Interviewer: The target is a DUF4177 domain-containing protein from Bacillaceae: METKLYYDYCVHKIKGSLDDKGPLAELEKNLKLQGEDGYRLINAIPQVYEGSTESTILIFELEYEDKA

The starting binder is a nanobody, numbered sequentially along its chain: QVQLQESGGGLVQPGGSLRLSCAASGRTDGYRAMSWFRQAPGKEREFVAVAMLRSGNTFYADSVQGRFTVSRDDAKNTVYLQMNSLKPEDTAVYYCAIGRRPRRISDYDYWGQGTQVTVSA

The predicted pose of the binder on its target:
Amino acid sequence: METKLYYDYCVHKIKGSLDDKGPLAELEKNLKLQGEDGYRLINAIPQVYEGSTESTILIFELEYEDKA
Amino acid sequence: QVQLQESGGGLVQPGGSLRLSCAASGRTDGYRAMSWFRQAPGKEREFVAVAMLRSGNTFYADSVQGRFTVSRDDAKNTVYLQMNSLKPEDTAVYYCAIGRRPRRISDYDYWGQGTQVTVSA
Repeated sequence: METKLYYDYCVHKIKGSLDDKGPLAELEKNLKLQGEDGYRLINAIPQVYEGSTESTILIFELEYEDKA
Repeated sequence: QVQLQESGGGLVQPGGSLRLSCAASGRTDGYRAMSWFRQAPGKEREFVAVAMLRSGNTFYADSVQGRFTVSRDDAKNTVYLQMNSLKPEDTAVYYCAIGRRPRRISDYDYWGQGTQVTVSA
């Protein structure tokens, strides 16, 4: 039986600037929990509005093997 | 070992709502996903929704997206399935399962006995 690699993706948004203690702590907590479920961060995309970062979008990937 | 007990099934009219519960007992720390599957008469058991146990990530089958919401209460080791806008095609036995990965039925090691949901005009 042949197997193939598949990927599940999920998206999480951290509101606020990562310069601030609250959003940075939320980022660190989210990374820990995602990693415990096997997700890797593959991209982080700041959302800038009128010159300020309003949020950061995190894209996570879980690689898994399944039947073809 | 893990034991799962579903509750909350019943008879409801089309457009109605039900909330299913699944209580887990035993050692769950080695598992990553709790999910709902369903099986209608004459059909194969199919994935409905999953809650990932650490991250809180959720995934849904296309057929229930936007109508069903899975949520979790870590303090009670309990997963819920809120089912809104129910249709006759949602009629099935709903099973709770716990396993290692989100979607694949073979990755789920423990299953509940199931709870019947019937949507009838």

How does it sit on the target?

Designer: It has no reliable pose. All structures and binding outcomes here are computed predictions, not laboratory measurements.

Interviewer: Take arginine in place of Asn57, in the binder's CDR2 loop. Does it reduce predicted affinity?

Designer: Yes, it reduces it. Neither version settles into a pose, so no contact explains why.

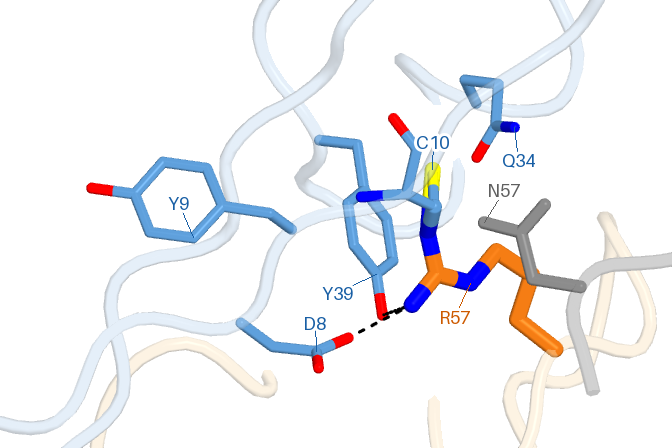
Arginine in place of Asn57 near the target's Cys10, Gln34 and Tyr39, with the old side chain gray, the new one orange and target residues blue. These views use one predicted model apiece and draw its polar contacts as dashes; some don't hold up in repeat predictions, and the text doesn't count them.

Interviewer: Is a candidate with threonine in place of Asn57 predicted to bind better?

Designer: No, it is comparable, and its placement remains uncertain.

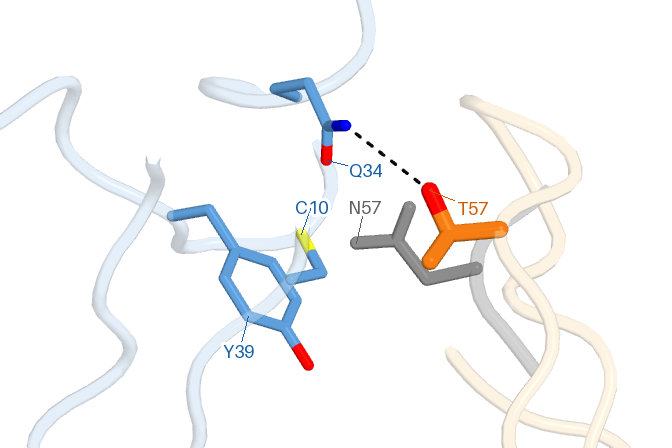
Threonine in place of Asn57, with the target's Cys10, Gln34 and Tyr39.

Interviewer: Does threonine in place of Arg54, also in CDR2, strengthen the modelled hold?

Designer: No, predicted binding gets weaker. There is still no dependable interface to interpret.

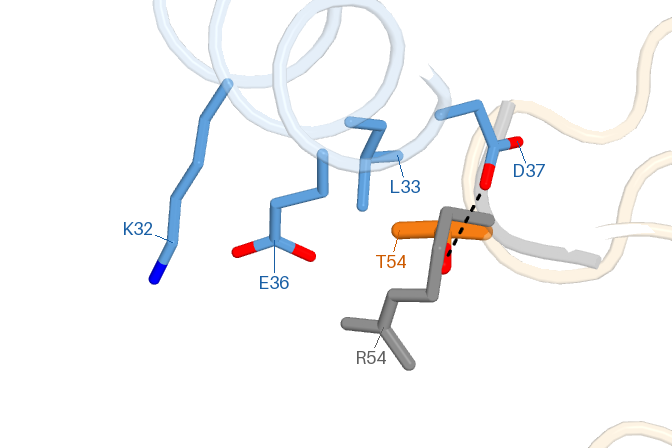
Threonine in place of Arg54, with the target's Leu33, Glu36 and Asp37.

Interviewer: Is tryptophan in place of neighbouring Ser55 favourable or unfavourable?

Designer: Favourable in the prediction, and a defined pose appears. Trp55 lies against the target's His12, Lys29, Asn30, Leu33 and Gln34, with a backbone hydrogen bond to Asp37. Its broad ring probably anchors the loop on this largely helical patch. This becomes the best design so far.

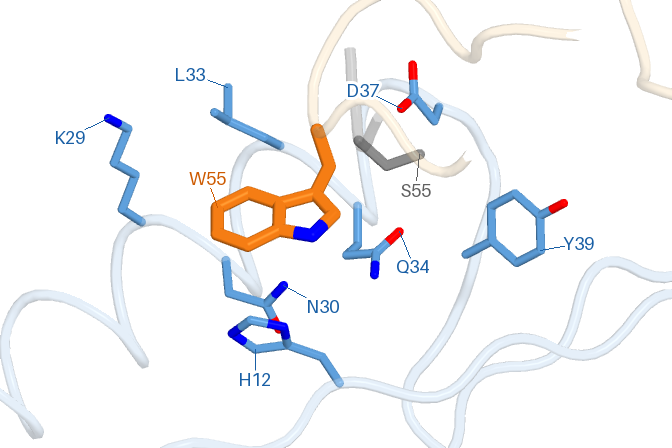
Tryptophan in place of Ser55, with the target's His12, Asn30, Leu33 and Gln34.

Interviewer: Now histidine in place of Arg54, with threonine in place of Asp107 in CDR3. Arg54 touches the target's Leu33, Glu36 and Asp37, forming a salt bridge to Glu36 but sitting near positive Lys32. Asp107 has no stable partner. Does the pair reduce predicted affinity?

Designer: No, it raises it, and both carry forward. His54 trades the salt bridge and the like-charge neighbour for another hydrogen bond to the target's Asp37. Thr107 meets the target's Tyr64, and the binder's Pro102 and Arg104 gain contacts. Either mutation could be responsible.

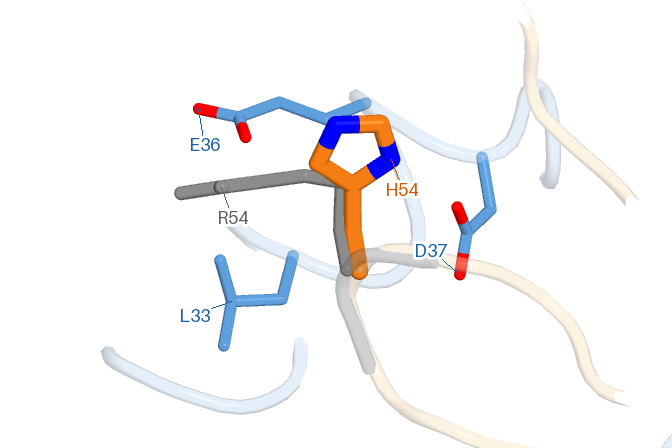
Histidine in place of Arg54, with the target's Leu33, Glu36 and Asp37.

Interviewer: Consider isoleucine in place of Arg32 in CDR1, with serine in place of Trp55, which covers the helical patch. Arg32 hydrogen-bonds to the target's Glu36 backbone and touches Asp37 and Gly38. Is this candidate predicted to bind better?

Designer: No, worse. Ile32 reaches only the target's Asp37, while Ser55 keeps just Gln34 and hydrogen bonds to Asp37. Both lose contacts, so the blame cannot be divided.

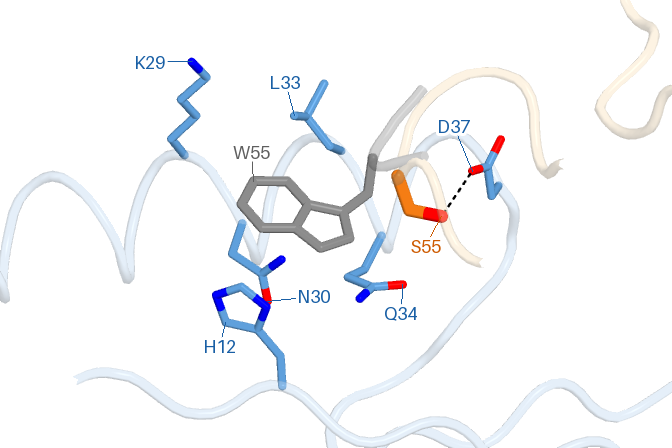
Serine in place of Trp55, with the target's His12, Leu33, Gln34 and Asp37.

Interviewer: In CDR3, Ser106 hydrogen-bonds to the target's Asp66. Does asparagine in its place strengthen the modelled hold?

Designer: No, predicted binding weakens. Asn106 only grazes Asp66, and the binder's Arg101 leaves the target's Leu62. The short hydroxyl probably fits that hydrogen bond better than a longer amide.

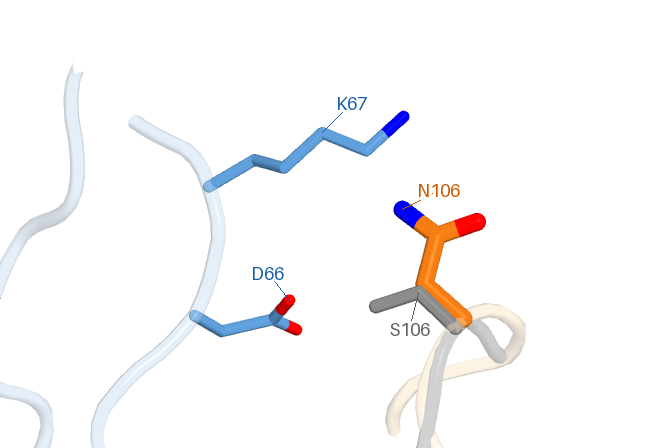
Asparagine in place of Ser106, with the target's Asp66 and Lys67.

Interviewer: Is serine in place of Trp55 alone, removing the ring from the helical patch, favourable or unfavourable?

Designer: Unfavourable, as predicted binding goes. Contacts with the target's His12, Lys29, Asn30 and Leu33 vanish. An extra hydrogen bond to Asp37 apparently cannot replace that buried surface.

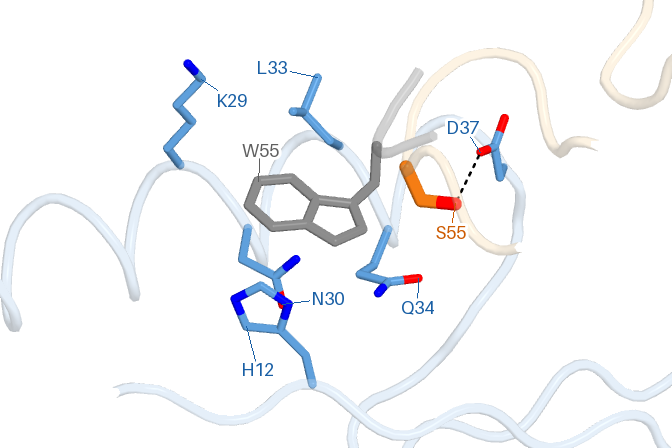
Serine in place of Trp55, with the target's His12, Lys29, Asn30 and Leu33.

Interviewer: His54 rests on the target's Leu33, Glu36 and Asp37, hydrogen-bonding to the last. Does arginine in its place reduce predicted affinity?

Designer: No, it leaves it about as is. The Glu36 salt bridge returns and one Asp37 hydrogen bond goes, seemingly an even trade. That suggests Thr107 drove the earlier paired gain. His54 stays.

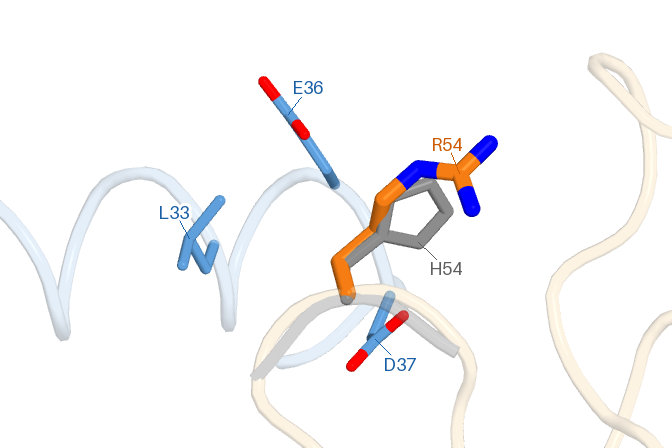
Arginine in place of His54, with the target's Leu33, Glu36 and Asp37.

Interviewer: Phe59, in CDR2, touches the target's Cys10. Is a candidate with methionine in its place predicted to bind better?

Designer: Yes, and it becomes the best design so far. The pose shifts, putting Met59 against the target's strand residues Asp8 and Tyr64. The binder's Asn57 gains the target's Tyr39, and its Glu44 pairs with the target's Lys67, though some other contacts go. A flexible, uncharged chain may let the binder settle better.

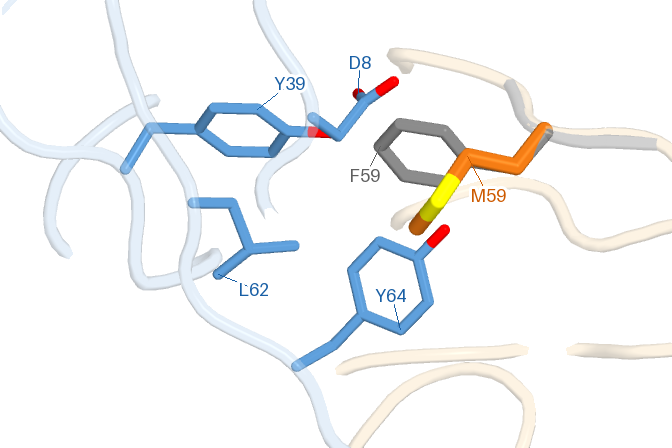
Methionine in place of Phe59, with the old binder laid onto the new pose and the target's Asp8 and Tyr64.

Interviewer: Next, leucine in place of that Met59, with glycine in place of Pro102, which lies on the target's Leu62 and Tyr64. Does this strengthen the modelled hold?

Designer: No, predicted binding gets weaker. Leu59 keeps only the target's Asp8, Gly102 has no lasting contact, and the binder's Arg103 loses the target's Tyr64 and Asp66. Shorter reach at 59 or a floppier CDR3 could each contribute.

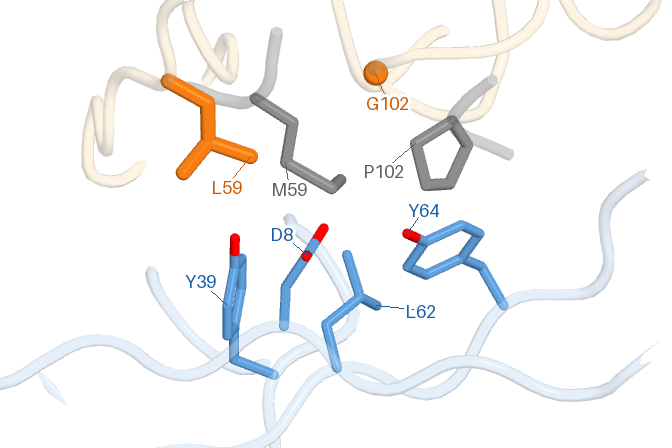
Leucine in place of Met59 and glycine in place of Pro102, with the target's Asp8, Leu62 and Tyr64.

Interviewer: Arg104, in CDR3, forms a salt bridge with the target's Glu65. Is asparagine in its place favourable or unfavourable?

Designer: Favourable by prediction, so it carries forward. Asn104 merely brushes the target's Thr3 and Glu65, and the contacts don't explain the gain. An exposed salt bridge may simply be worth little.

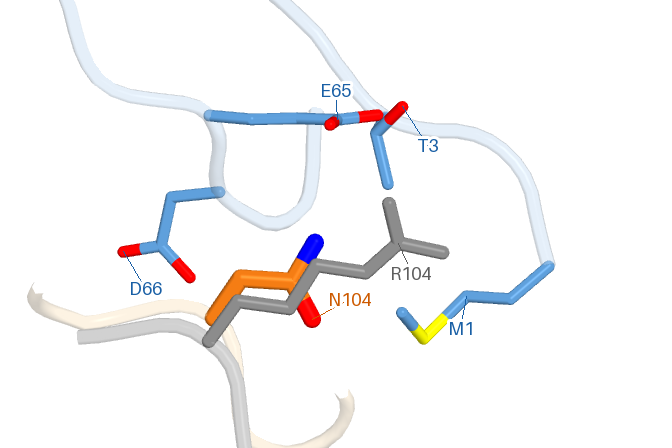
Asparagine in place of Arg104, with the target's Thr3 and Glu65.

Interviewer: Does lysine in place of Met59, which spans the target's Asp8 and Tyr64, reduce predicted affinity?

Designer: Yes, sharply. Lys59 forms a salt bridge with the target's Asp8 and hydrogen-bonds to the Tyr9 backbone, but leaves Tyr64. The binder's Arg103 also loses the target's Tyr64 and Asp66. The new bonds probably cannot repay the lost packing and the cost of stripping water from a charge.

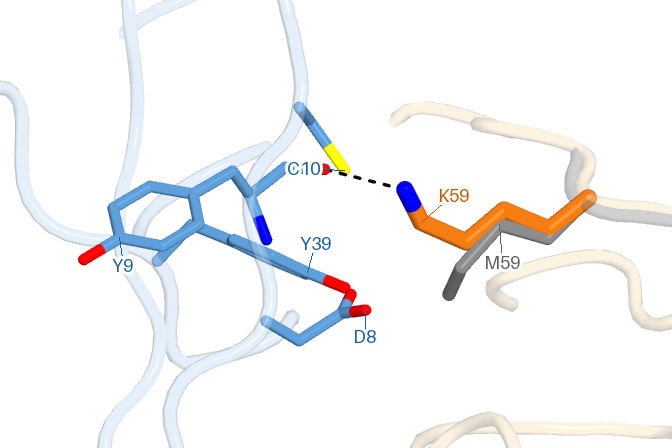
Lysine in place of Met59, with the old binder laid onto the new pose and the target's Asp8 and Tyr9.

Interviewer: Is glycine in place of the lightly engaged Asn104 predicted to give a better binder?

Designer: No, a comparable one, so Asn104 stays. Gly104 makes a backbone-to-backbone hydrogen bond with the target's Glu65. This position seems to need little side chain.

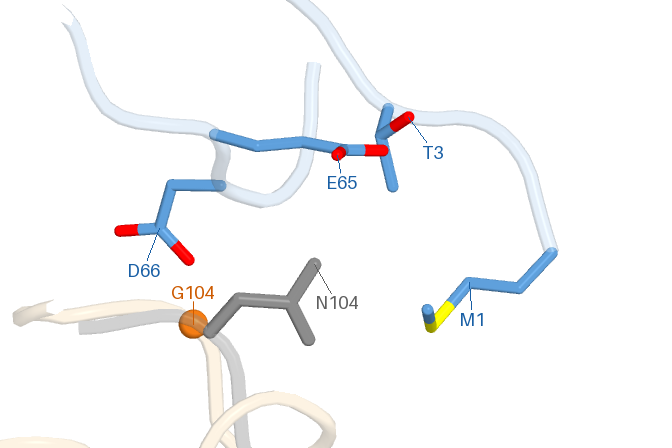
Glycine in place of Asn104, with the target's Thr3 and Glu65.

Interviewer: Take histidine in place of Met52, with isoleucine in place of Asn57. Met52 touches the target's Asp37, while Asn57 touches Cys10 and Tyr39 and hydrogen-bonds to Gln34. Does the pair strengthen the modelled hold?

Designer: No, predicted binding is far weaker, and the pose becomes unreliable. Isoleucine's side chain cannot make that hydrogen bond, and histidine may fit poorly, but neither effect is isolated.

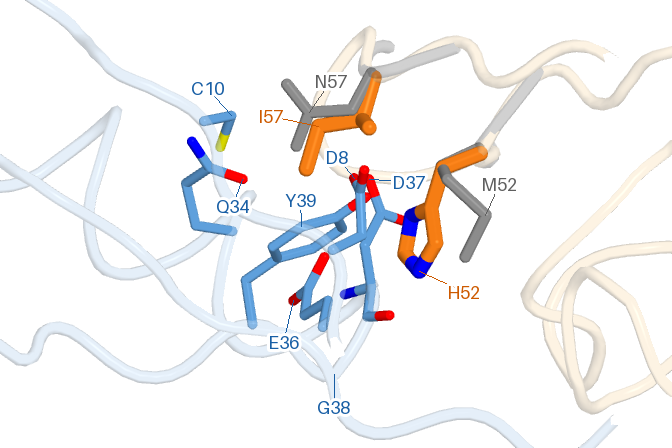
Isoleucine in place of Asn57 and histidine in place of Met52, laid onto the earlier pose, with the target's Gln34, Asp37 and Tyr39.

Interviewer: Is arginine in place of Met59, against the target's Asp8 and Tyr64, favourable or unfavourable?

Designer: Strongly unfavourable in the prediction. Like lysine, it bonds to the target's Asp8 and Tyr9 backbone but abandons Tyr64. The site seems to prefer uncharged packing despite its acidic neighbour.

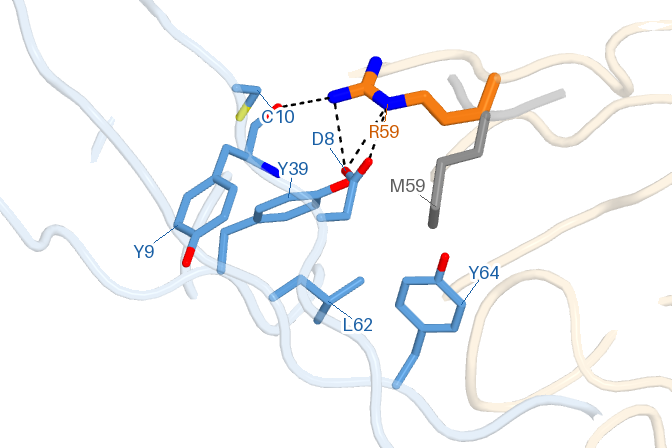
Arginine in place of Met59, with the target's Asp8, Tyr9 and Tyr64.

Interviewer: Leu53, in CDR2, meets the target only through a backbone hydrogen bond to Asp37. Does serine in its place reduce predicted affinity?

Designer: Yes, greatly. That bond survives, but the binder's His54 and Trp55 each lose a hydrogen bond to Asp37, despite new bonds elsewhere. Leucine probably supports the loop's shape.

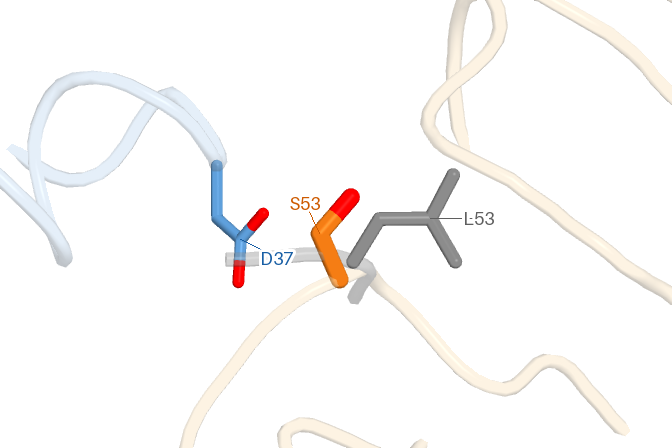
Serine in place of Leu53, with the target's Asp37.

Interviewer: Consider arginine in place of His54, beside the target's Glu36 and Asp37, with phenylalanine in place of Met59, on Asp8 and Tyr64. Is this candidate predicted to bind better?

Designer: No, far worse. Arg54 regains the Glu36 salt bridge but drops an Asp37 hydrogen bond, and Phe59 misses Tyr64. Since arginine alone was neutral earlier, phenylalanine is the likelier cause, though this pair cannot prove it.

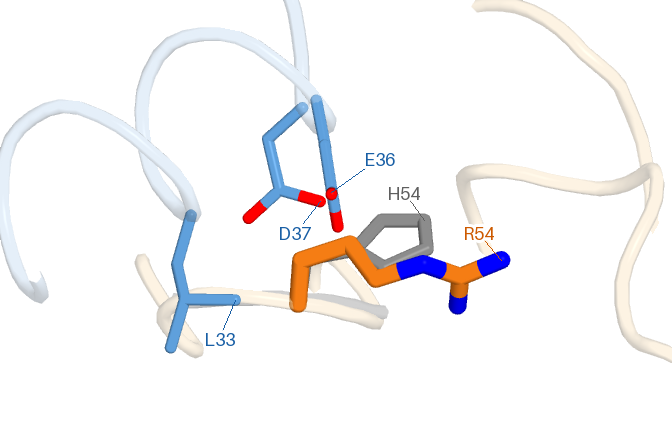
Arginine in place of His54, with the target's Leu33, Glu36 and Asp37.

Interviewer: Which design is best overall?

Designer: The one carrying His54, Trp55, Met59, Asn104 and Thr107. It has a confident modelled interface and is predicted to bind far better than the start: QVQLQESGGGLVQPGGSLRLSCAASGRTDGYRAMSWFRQAPGKEREFVAVAMLHWGNTMYADSVQGRFTVSRDDAKNTVYLQMNSLKPEDTAVYYCAIGRRPRNISTYDYWGQGTQVTVSA

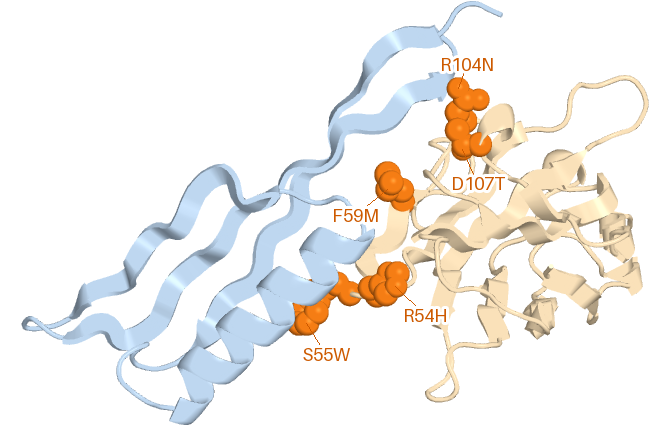
The final complex, with the target pale blue, the binder pale orange and side chains differing from the start as orange spheres.

Interviewer: What does this target want from a binder?

Designer: The predictions favour a CDR2 that grips the target's Asp37 through the backbone of residues 53 to 55, with Arg32 alongside. They favour leucine at 53, histidine or arginine at 54, and a large aromatic at 55 covering the target's His12, Asn30, Leu33 and Gln34. Met52 and Asn57 are best kept, and 59 suits flexible, uncharged methionine reaching the target's Asp8 and Tyr64.

In CDR3, they favour Pro102 on the target's Leu62, Arg103 on its Tyr64 and Asp66, a small neutral residue at 104, serine at 106 and probably threonine at 107. Avoid shrinking 53 or 55 to serine, placing positive charge at 59, or assuming that a salt bridge will improve predicted binding.